The starting design is a nanobody (VHH) that sits against a winged helix-turn-helix transcriptional regulator from Rhodococcus, touching it with all three CDRs and part of the framework.

Target sequence, possibly a single domain of the protein: MAYKYEAVATDLQHRMTWNEWAVGDQLPGIHELAAHYAVSPSVVKDAQEVLRKEGFIETRQGRGSFVVSIPEPGDMTLGIRRHLEAIRADLAEARDAVVRAERRLAELSETIV

Starting nanobody: EVKLVESGGGLVQPGGSLRLSCAASGRPLSDYQSGWYRQTPGKQRDLVAGISGKGMTGYGDSVKGRFTISRDNTKNTVYLQMNSLKPEDTAVYYCAATYLNNRDITSERYWGQGTQVTVSS

The predicted pose of the binder on its target:
């Protein structure tokens, strides 16, 4: 059984996919969307979290939620590409941390000798 | 740049039909995602129908099964066939074309002037 927030997220994604909002546009506020779909604000918050996790929107502090990526109709790989880029960035950060740790260890080893 | 000109709006009785046209000049509409959107006074513009460069189509929930979007690439024109019209379909209908690059956060969007559709007995 599908949850209400999943149905709302699916419809919002559909509206974005067909350019009701373009990249850079701000989505309507949570209360406006709740009225549109006849659901509670918490359902809209959950739906927006789905879209955020998929990489389609981002929240800008004090300014609301904005469209940052729209999938091509029939293209299911865009969200995956966004997630891959995020994972790549995390791996780069981890690699830098490992390099710093190795450098520190080498420096300490030279001091002993 | 693409220039869009809508036509075909007018007054029609409930249950009637209209066909809107959106003729484009400048660039081929097959390079863009095209669509129809409608706006009533005091409300935000709503999705009616869209068609991708590859020909995939999508519809707003309230018009599914009644409206059909199509594109004729040889005439560089997008059409909206509207059947079983209801008074709630009364609005200004706008054609738009949007270029969206998956690797580019910038989009180019072009709008027509709008055409009035009125459904009233």
């Amino acid at each position: 059984m599908a949850y209400k927030y999943e149905a709302v997220a699916t419809d919002l994604q559909h509206r974005m996919t067909w350019n009701e909002w373009a990249v850079g546009d701000q989505l309507p506020g949570i209360h406006e969307l709740a009225a549109h779909y006849a659901v509670s604000p918490s359902v809209v918050k959950d739906a927006q979290e789905v879209l955020r996790k998929e990489g389609f929107i981002e929240t800008r502090q004090g300014r609301g939620s904005f469209v940052v990526s729209i999938p091509e109709p029939g293209d299911m790989t865009l969200g995956i590409r966004r997630h891959l880029e995020a994972i790549r960035a995390d791996l780069a950060e981890a690699r830098d941390a490992v390099v710093r740790a190795e450098r520190r260890l080498a420096e300490l080893s030279e001091t002993i000798v | 740049e693409v220039k869009l000109v809508e036509s075909g709006g007018g007054l029609v009785q409930p249950g009637g039909s209209l066909r809107l046209s959106c003729a484009a000049s400048g660039r081929p509409l097959s390079d863009y995602q095209s669509g129809w959107y409608r706006q009533t006074p005091g409300k935000q513009r709503d999705l009616v129908a869209g068609i991708s460069g590859k020909g995939m189509t999508g519809y707003g929930d309230s018009v599914k099964g009644r409206f059909t979007i199509s594109r004729d690439n040889t005439k560089n024109t997008v059409y909206l066939q509207m059947n079983s019209l209801k008074p709630e379909d009364t609005a200004v209908y706008y054609c738009a074309a949007t270029y969206l690059n998956n690797r580019d956060i910038t989009s180019e969007r072009y709008w027509g002037q709008g055409t009035q559709v009125t459904v009233s007995s």

Numbering runs sequentially along each chain and follows no antibody scheme. The interface centers on target residues 14 to 20, where a helix runs into a loop. Binder Gln33, Tyr37 and Arg109 hydrogen-bond to the backbone of target Thr17, Trp18 and Asn19, respectively, while the backbones of binder Leu47 and Tyr59 bond to target Glu20 and His14. Target Trp18 rests against binder Gln33, Leu47 and Ser52. Like charges come close in two places: binder Asp46 near target Glu20, and binder Arg103 near target Arg81. All structures, and all gains or losses in binding described here, are computed rather than measured.

The first design makes M56D in CDR2, where the methionine lies against target Pro73 and Gly74. Predicted binding is weaker than for the start, which remains the running best. The variant has no reliable pose, so the aspartate's contacts are unknown. Losing nonpolar contact with the proline may be a cost in this background.

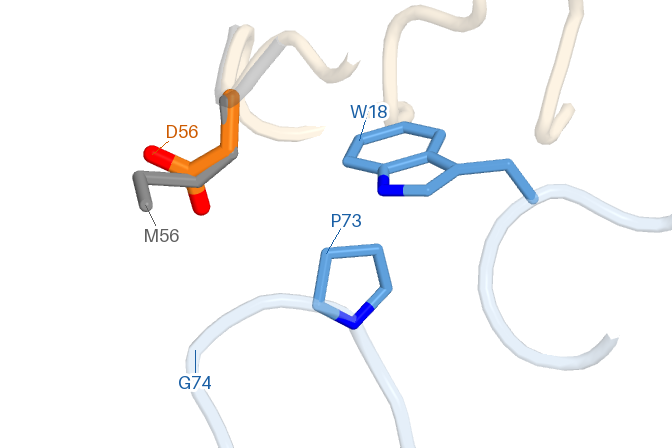
M56D overlaid on the earlier design's pose, with the old side chain in gray, the new one in orange, and target Trp18, Pro73 and Gly74 in blue. Here and below, any dashes link polar atoms that lie close in one sampled model; some don't hold up in repeat predictions, and the text doesn't count them.

S107R replaces a CDR3 serine that only grazes target Ala22 and Val23. The mutation is predicted to weaken binding and is dropped. The complex cannot be placed with confidence, and one possibility is that arginine is too long to fit beside this target loop.

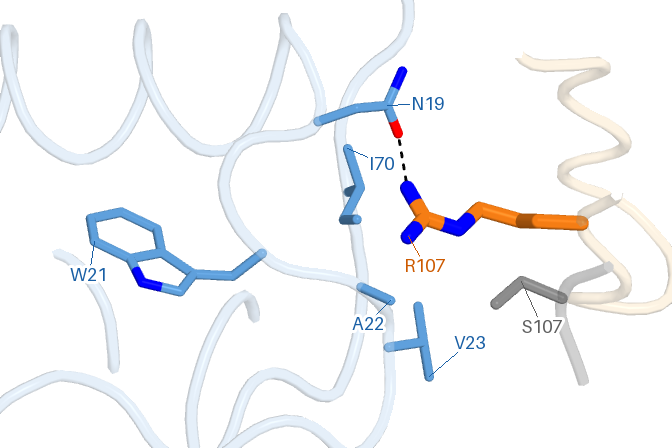
S107R beside target Asn19, Trp21, Ala22, Val23 and Ile70.

I105R changes a CDR3 isoleucine that makes marginal contact with target Val23. Predicted binding is improved, and this design becomes the running best. Arg105 forms a salt bridge with target Glu58, and elsewhere binder Gln33 gains a hydrogen bond to target Asn19. The likely benefit is that a long, positive side chain reaches an acidic partner while giving up very little hydrophobic contact.

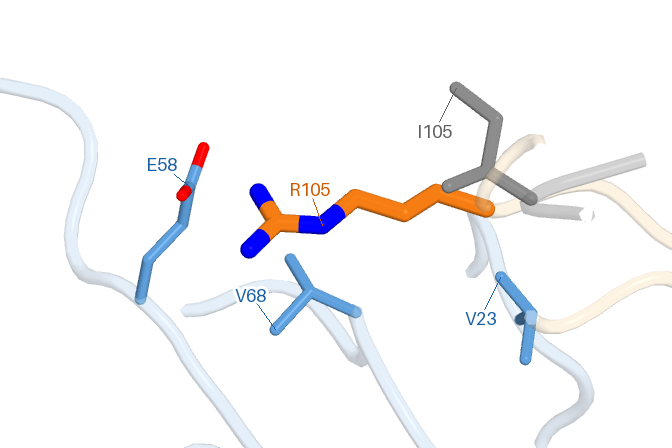
I105R with target Val23, Glu58 and Val68.

On the I105R background, T98Q alters the CDR3 threonine that rests against target Asn19. Predicted binding is much weaker, so Thr98 stays. No dependable pose emerges. A compact threonine may fit the space beside Asn19 in a way that the longer, more flexible glutamine cannot.

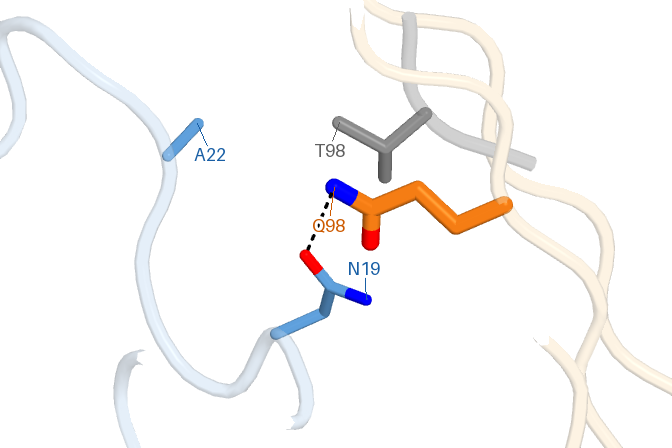
T98Q near target Asn19 and Ala22.

R105F puts phenylalanine in place of the binder arginine that pairs with target Glu58. Predicted binding is sharply reduced, and the arginine is kept. The new contacts are uncertain, but an uncharged ring cannot form a salt bridge. Since both isoleucine and phenylalanine trail arginine, charge seems to matter more here than hydrophobic bulk.

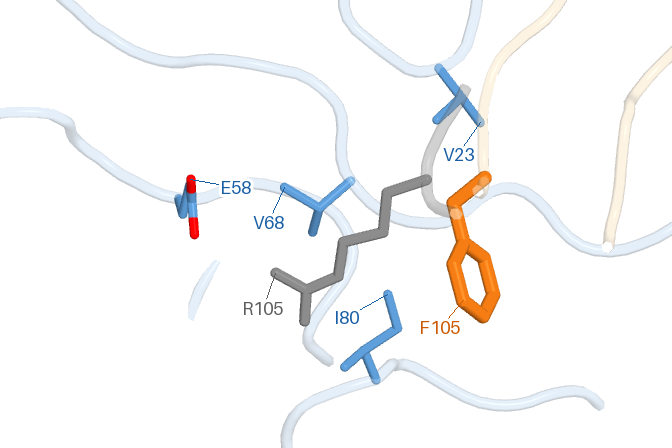
R105F with target Val23, Glu58, Val68 and Ile80.

T106V swaps a hydroxyl for a methyl group at a CDR3 position that just brushes target Val23. This is predicted to weaken binding, and the running best stands. Val106 makes no consistent contact with the target, so its extra hydrophobicity appears to go unused. The contacts otherwise offer little explanation.

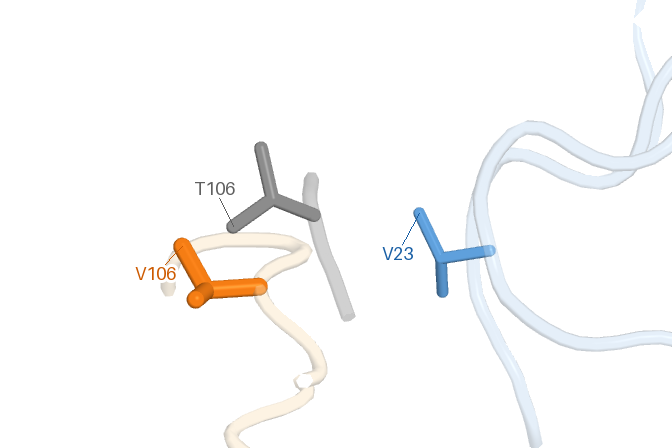
T106V and target Val23.

In CDR2, S52N enlarges a serine that sits against both target Trp18 and Pro73 in the running best. Predicted binding is far weaker, and the mutation is discarded. The variant's position on the target is unresolved. With two rings as neighbors, this site probably has too little room for an amide.

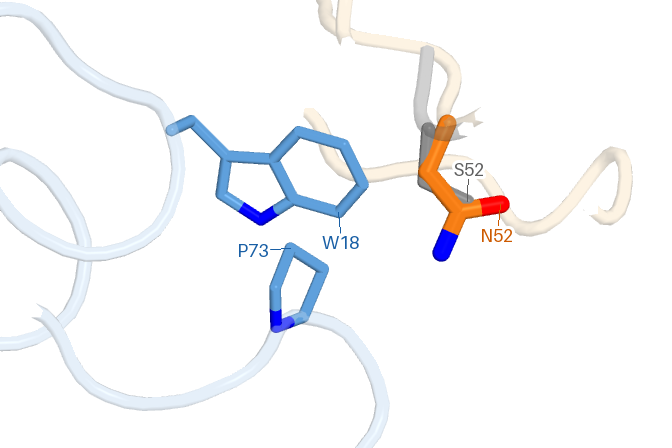
S52N beside target Trp18 and Pro73.

S107F revisits binder Ser107, which in the running best hydrogen-bonds to the backbone of target Val23. The mutation is predicted to weaken binding greatly and is not kept. There is no trustworthy pose to inspect, though phenylalanine has no side-chain group that could make such a bond. The results for arginine and phenylalanine together suggest that this position needs a small residue.

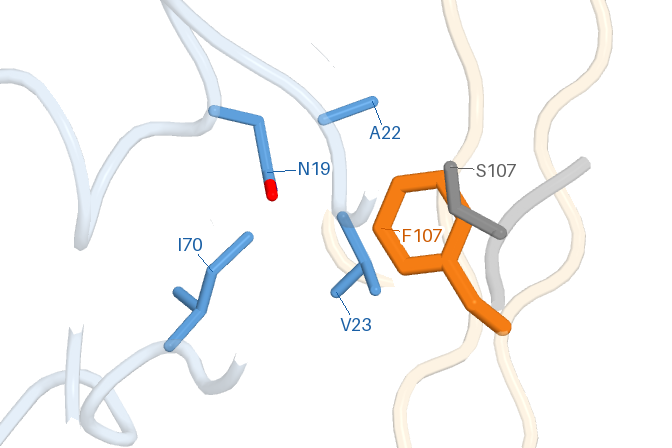
S107F with target Asn19, Ala22, Val23 and Ile70.

The next design combines M56D and D104T. Binder Met56 lies on target Pro73 and Gly74, while Asp104 in CDR3 has no lasting contact with the target. Predicted binding is stronger, and both mutations join I105R in the running best. Asp56 only skims target Trp18 and Pro73, and Thr104 has no steady partner, so the contacts do not explain the gain. M56D alone was unfavorable in the starting design, but this design differs from that one by both I105R and D104T, and neither new mutation can be credited separately.

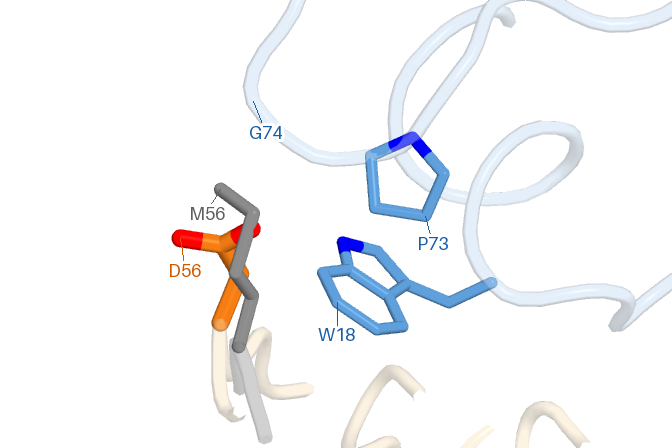
M56D, from the design that also carries D104T, with target Trp18, Pro73 and Gly74.

T57M and R109Y also come as a pair. Thr57 in CDR2 lightly touches target Trp18, while Arg109 in CDR3 bonds to the backbone of target Asn19 and lies against Asn19 and Ala22. Predicted binding is greatly reduced, and neither mutation is carried forward. The bound arrangement is uncertain. Loss of the arginine's hydrogen bond is a plausible cause, but a contribution from Met57 cannot be excluded.

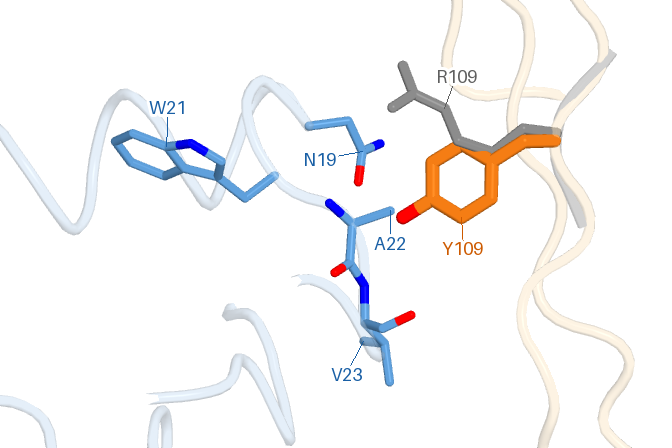
R109Y overlaid on the earlier design's pose, with target Asn19, Trp21, Ala22 and Val23.

N102R replaces a CDR3 asparagine in faint contact with target Glu72. It is predicted to strengthen binding and enters the running best. Arg102 forms a salt bridge with Glu72 and hydrogen-bonds to the backbone of target Ile70 and Pro71, while binder Asp56 now settles against target Pro73. Arginine probably suits this loop because its guanidinium group offers both a positive charge for the glutamate and several donors for backbone carbonyls.

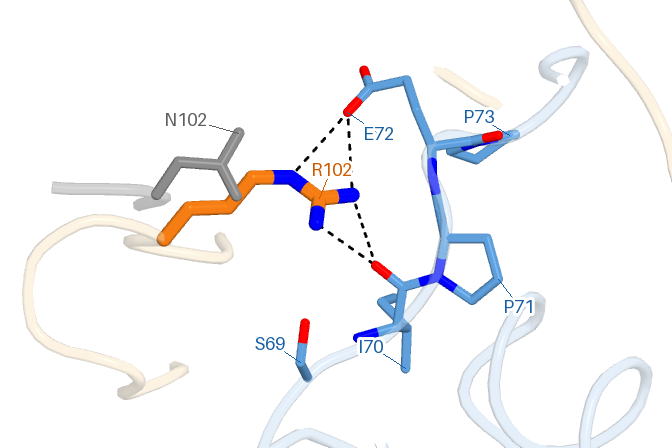
N102R alongside target Ser69, Ile70, Pro71, Glu72 and Pro73.

G58A adds a methyl group to a CDR2 glycine that grazes target His14 and Trp18. Predicted binding is much weaker, so the glycine stays. No convincing pose is found. Even a small side chain may crowd the target helix and disturb the neighboring backbone bond from binder Tyr59 to target His14.

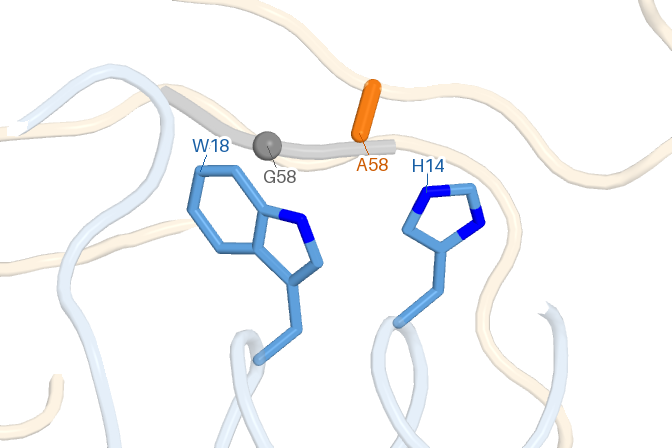
G58A near target His14 and Trp18.

D56V and T98F together change binder Asp56, which rests on target Pro73 and Gly74, and binder Thr98, which rests on target Asn19. The pair is predicted to weaken binding substantially and is dropped. Val56 still meets Pro73, and Phe98 still meets Asn19. However, binder Gln33 loses its hydrogen bond to Asn19, and binder Tyr37 loses its packing against target Asn19 and Glu20. A bulky ring displacing its neighbors would agree with the T98Q result, although this design does not separate the two mutations.

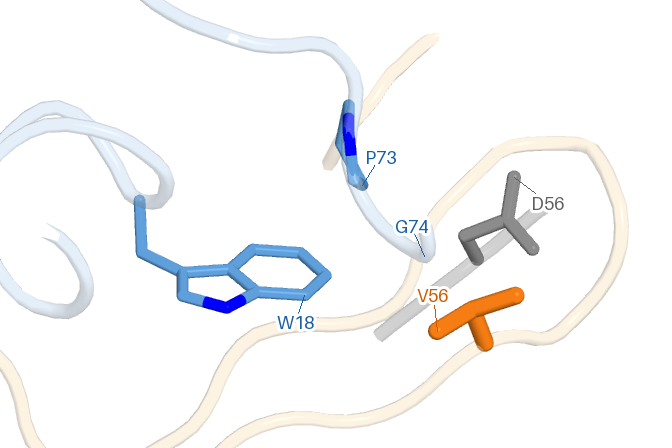
D56V, from the design that also carries T98F, with target Trp18, Pro73 and Gly74.

G58D introduces an acid at binder Gly58, in light contact with target His14 and Trp18. Predicted binding is severely reduced, leaving the running best as it is. The aspartate's contacts cannot be assigned reliably. Given the alanine result, the presence of a side chain is a likelier problem than its charge.

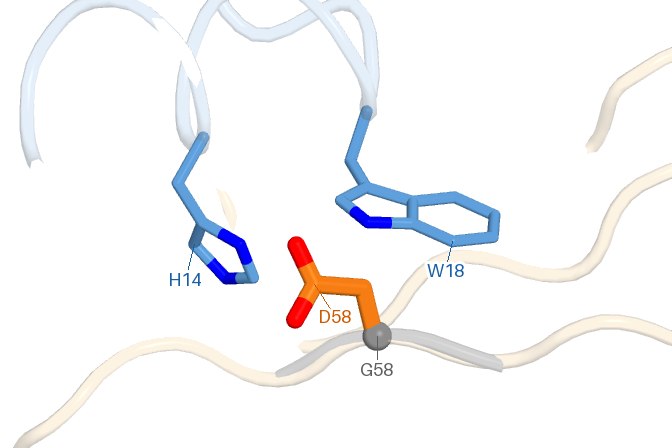
G58D overlaid on the earlier design's pose, with target His14 and Trp18.

G58K puts a long, positive side chain on the same glycine beside target His14 and Trp18. Predicted binding is again far weaker, and Gly58 is retained. This variant also lacks a well-defined pose. Neutral, acidic and basic replacements all fare badly, which suggests either a lack of space or a backbone shape that depends on glycine.

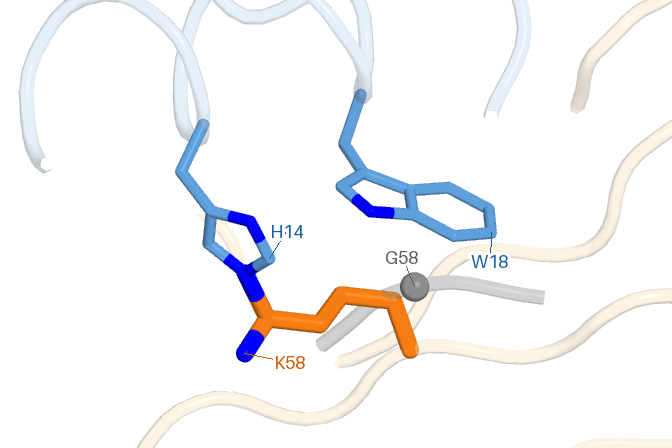
G58K beside target His14 and Trp18.

Q33N shortens a CDR1 side chain by one methylene. Gln33 bonds to the backbone of target Thr17, lies against Trp18 and hydrogen-bonds to Asn19. The mutation is predicted to weaken binding by a wide margin and is not adopted. The resulting complex is too uncertain to read contacts from. Because the amide is preserved, reach is the likely issue: asparagine may be too short to engage all three target residues.

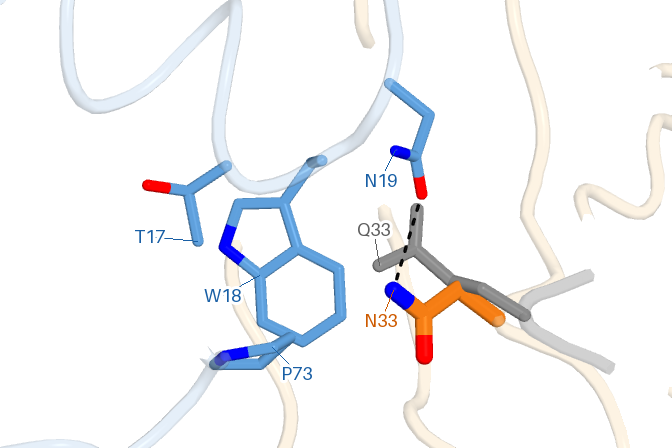
Q33N with target Thr17, Trp18, Asn19 and Pro73.

I51D replaces a CDR2 isoleucine that has only glancing contact with target Trp18. Predicted binding is much reduced, and Ile51 stays. Asp51 touches Trp18 just as lightly, and binder Asp56 gains contact with that ring. Meanwhile, binder Gln33 loses both its bond to target Thr17 and its packing against Trp18, and binder Leu100 loses its packing against target Ile70. This isoleucine usually points into a nanobody's core, so a charge here may distort the binding surface from within.

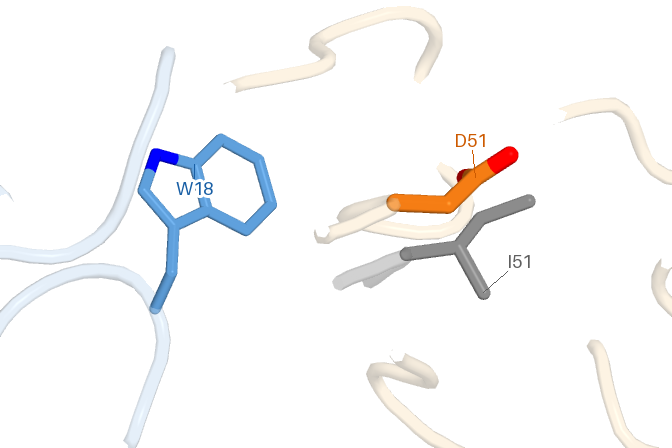
I51D and target Trp18.

The best design overall is the one produced by N102R, which carries M56D, N102R, D104T and I105R. Its predicted binding is far stronger than that of the start, and its interface is modelled with confidence.

Final nanobody: EVKLVESGGGLVQPGGSLRLSCAASGRPLSDYQSGWYRQTPGKQRDLVAGISGKGDTGYGDSVKGRFTISRDNTKNTVYLQMNSLKPEDTAVYYCAATYLNRRTRTSERYWGQGTQVTVSS

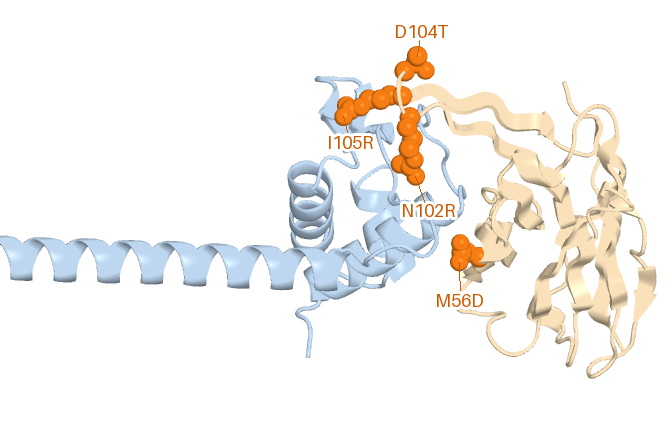
The whole final complex, with the target in pale blue, the binder in pale orange, and the side chains that differ from the start as orange spheres.

Against this target, the predictions favor a binder that fits closely around target Thr17 to Glu20 and hydrogen-bonds to the backbone there. On the binder, that means a full-length glutamine at 33, tyrosine at 37, leucine at 47 and probably arginine at 109. Tyr37 and Leu47 are supported by their contacts alone, and Arg109 changes only as part of a pair. Around these residues, small side chains are preferred: Ser52 against target Trp18 and Pro73, Gly58 beside the target helix, Thr98 against target Asn19, and Ser107 at the backbone of target Val23.

The clearest predicted gains come from CDR3 arginines within reach of target glutamates. Binder Arg102 engages target Glu72 and the nearby backbone. Binder Arg105 pairs with target Glu58 when introduced, although that bridge is not among the final model's main contacts. Binder position 56 is less clear-cut, since aspartate is favored only in company with other mutations. The predictions argue against adding bulk at binder positions 52, 58, 98 and 107, shortening Gln33, making 105 or 106 hydrophobic, and placing an acid at Ile51.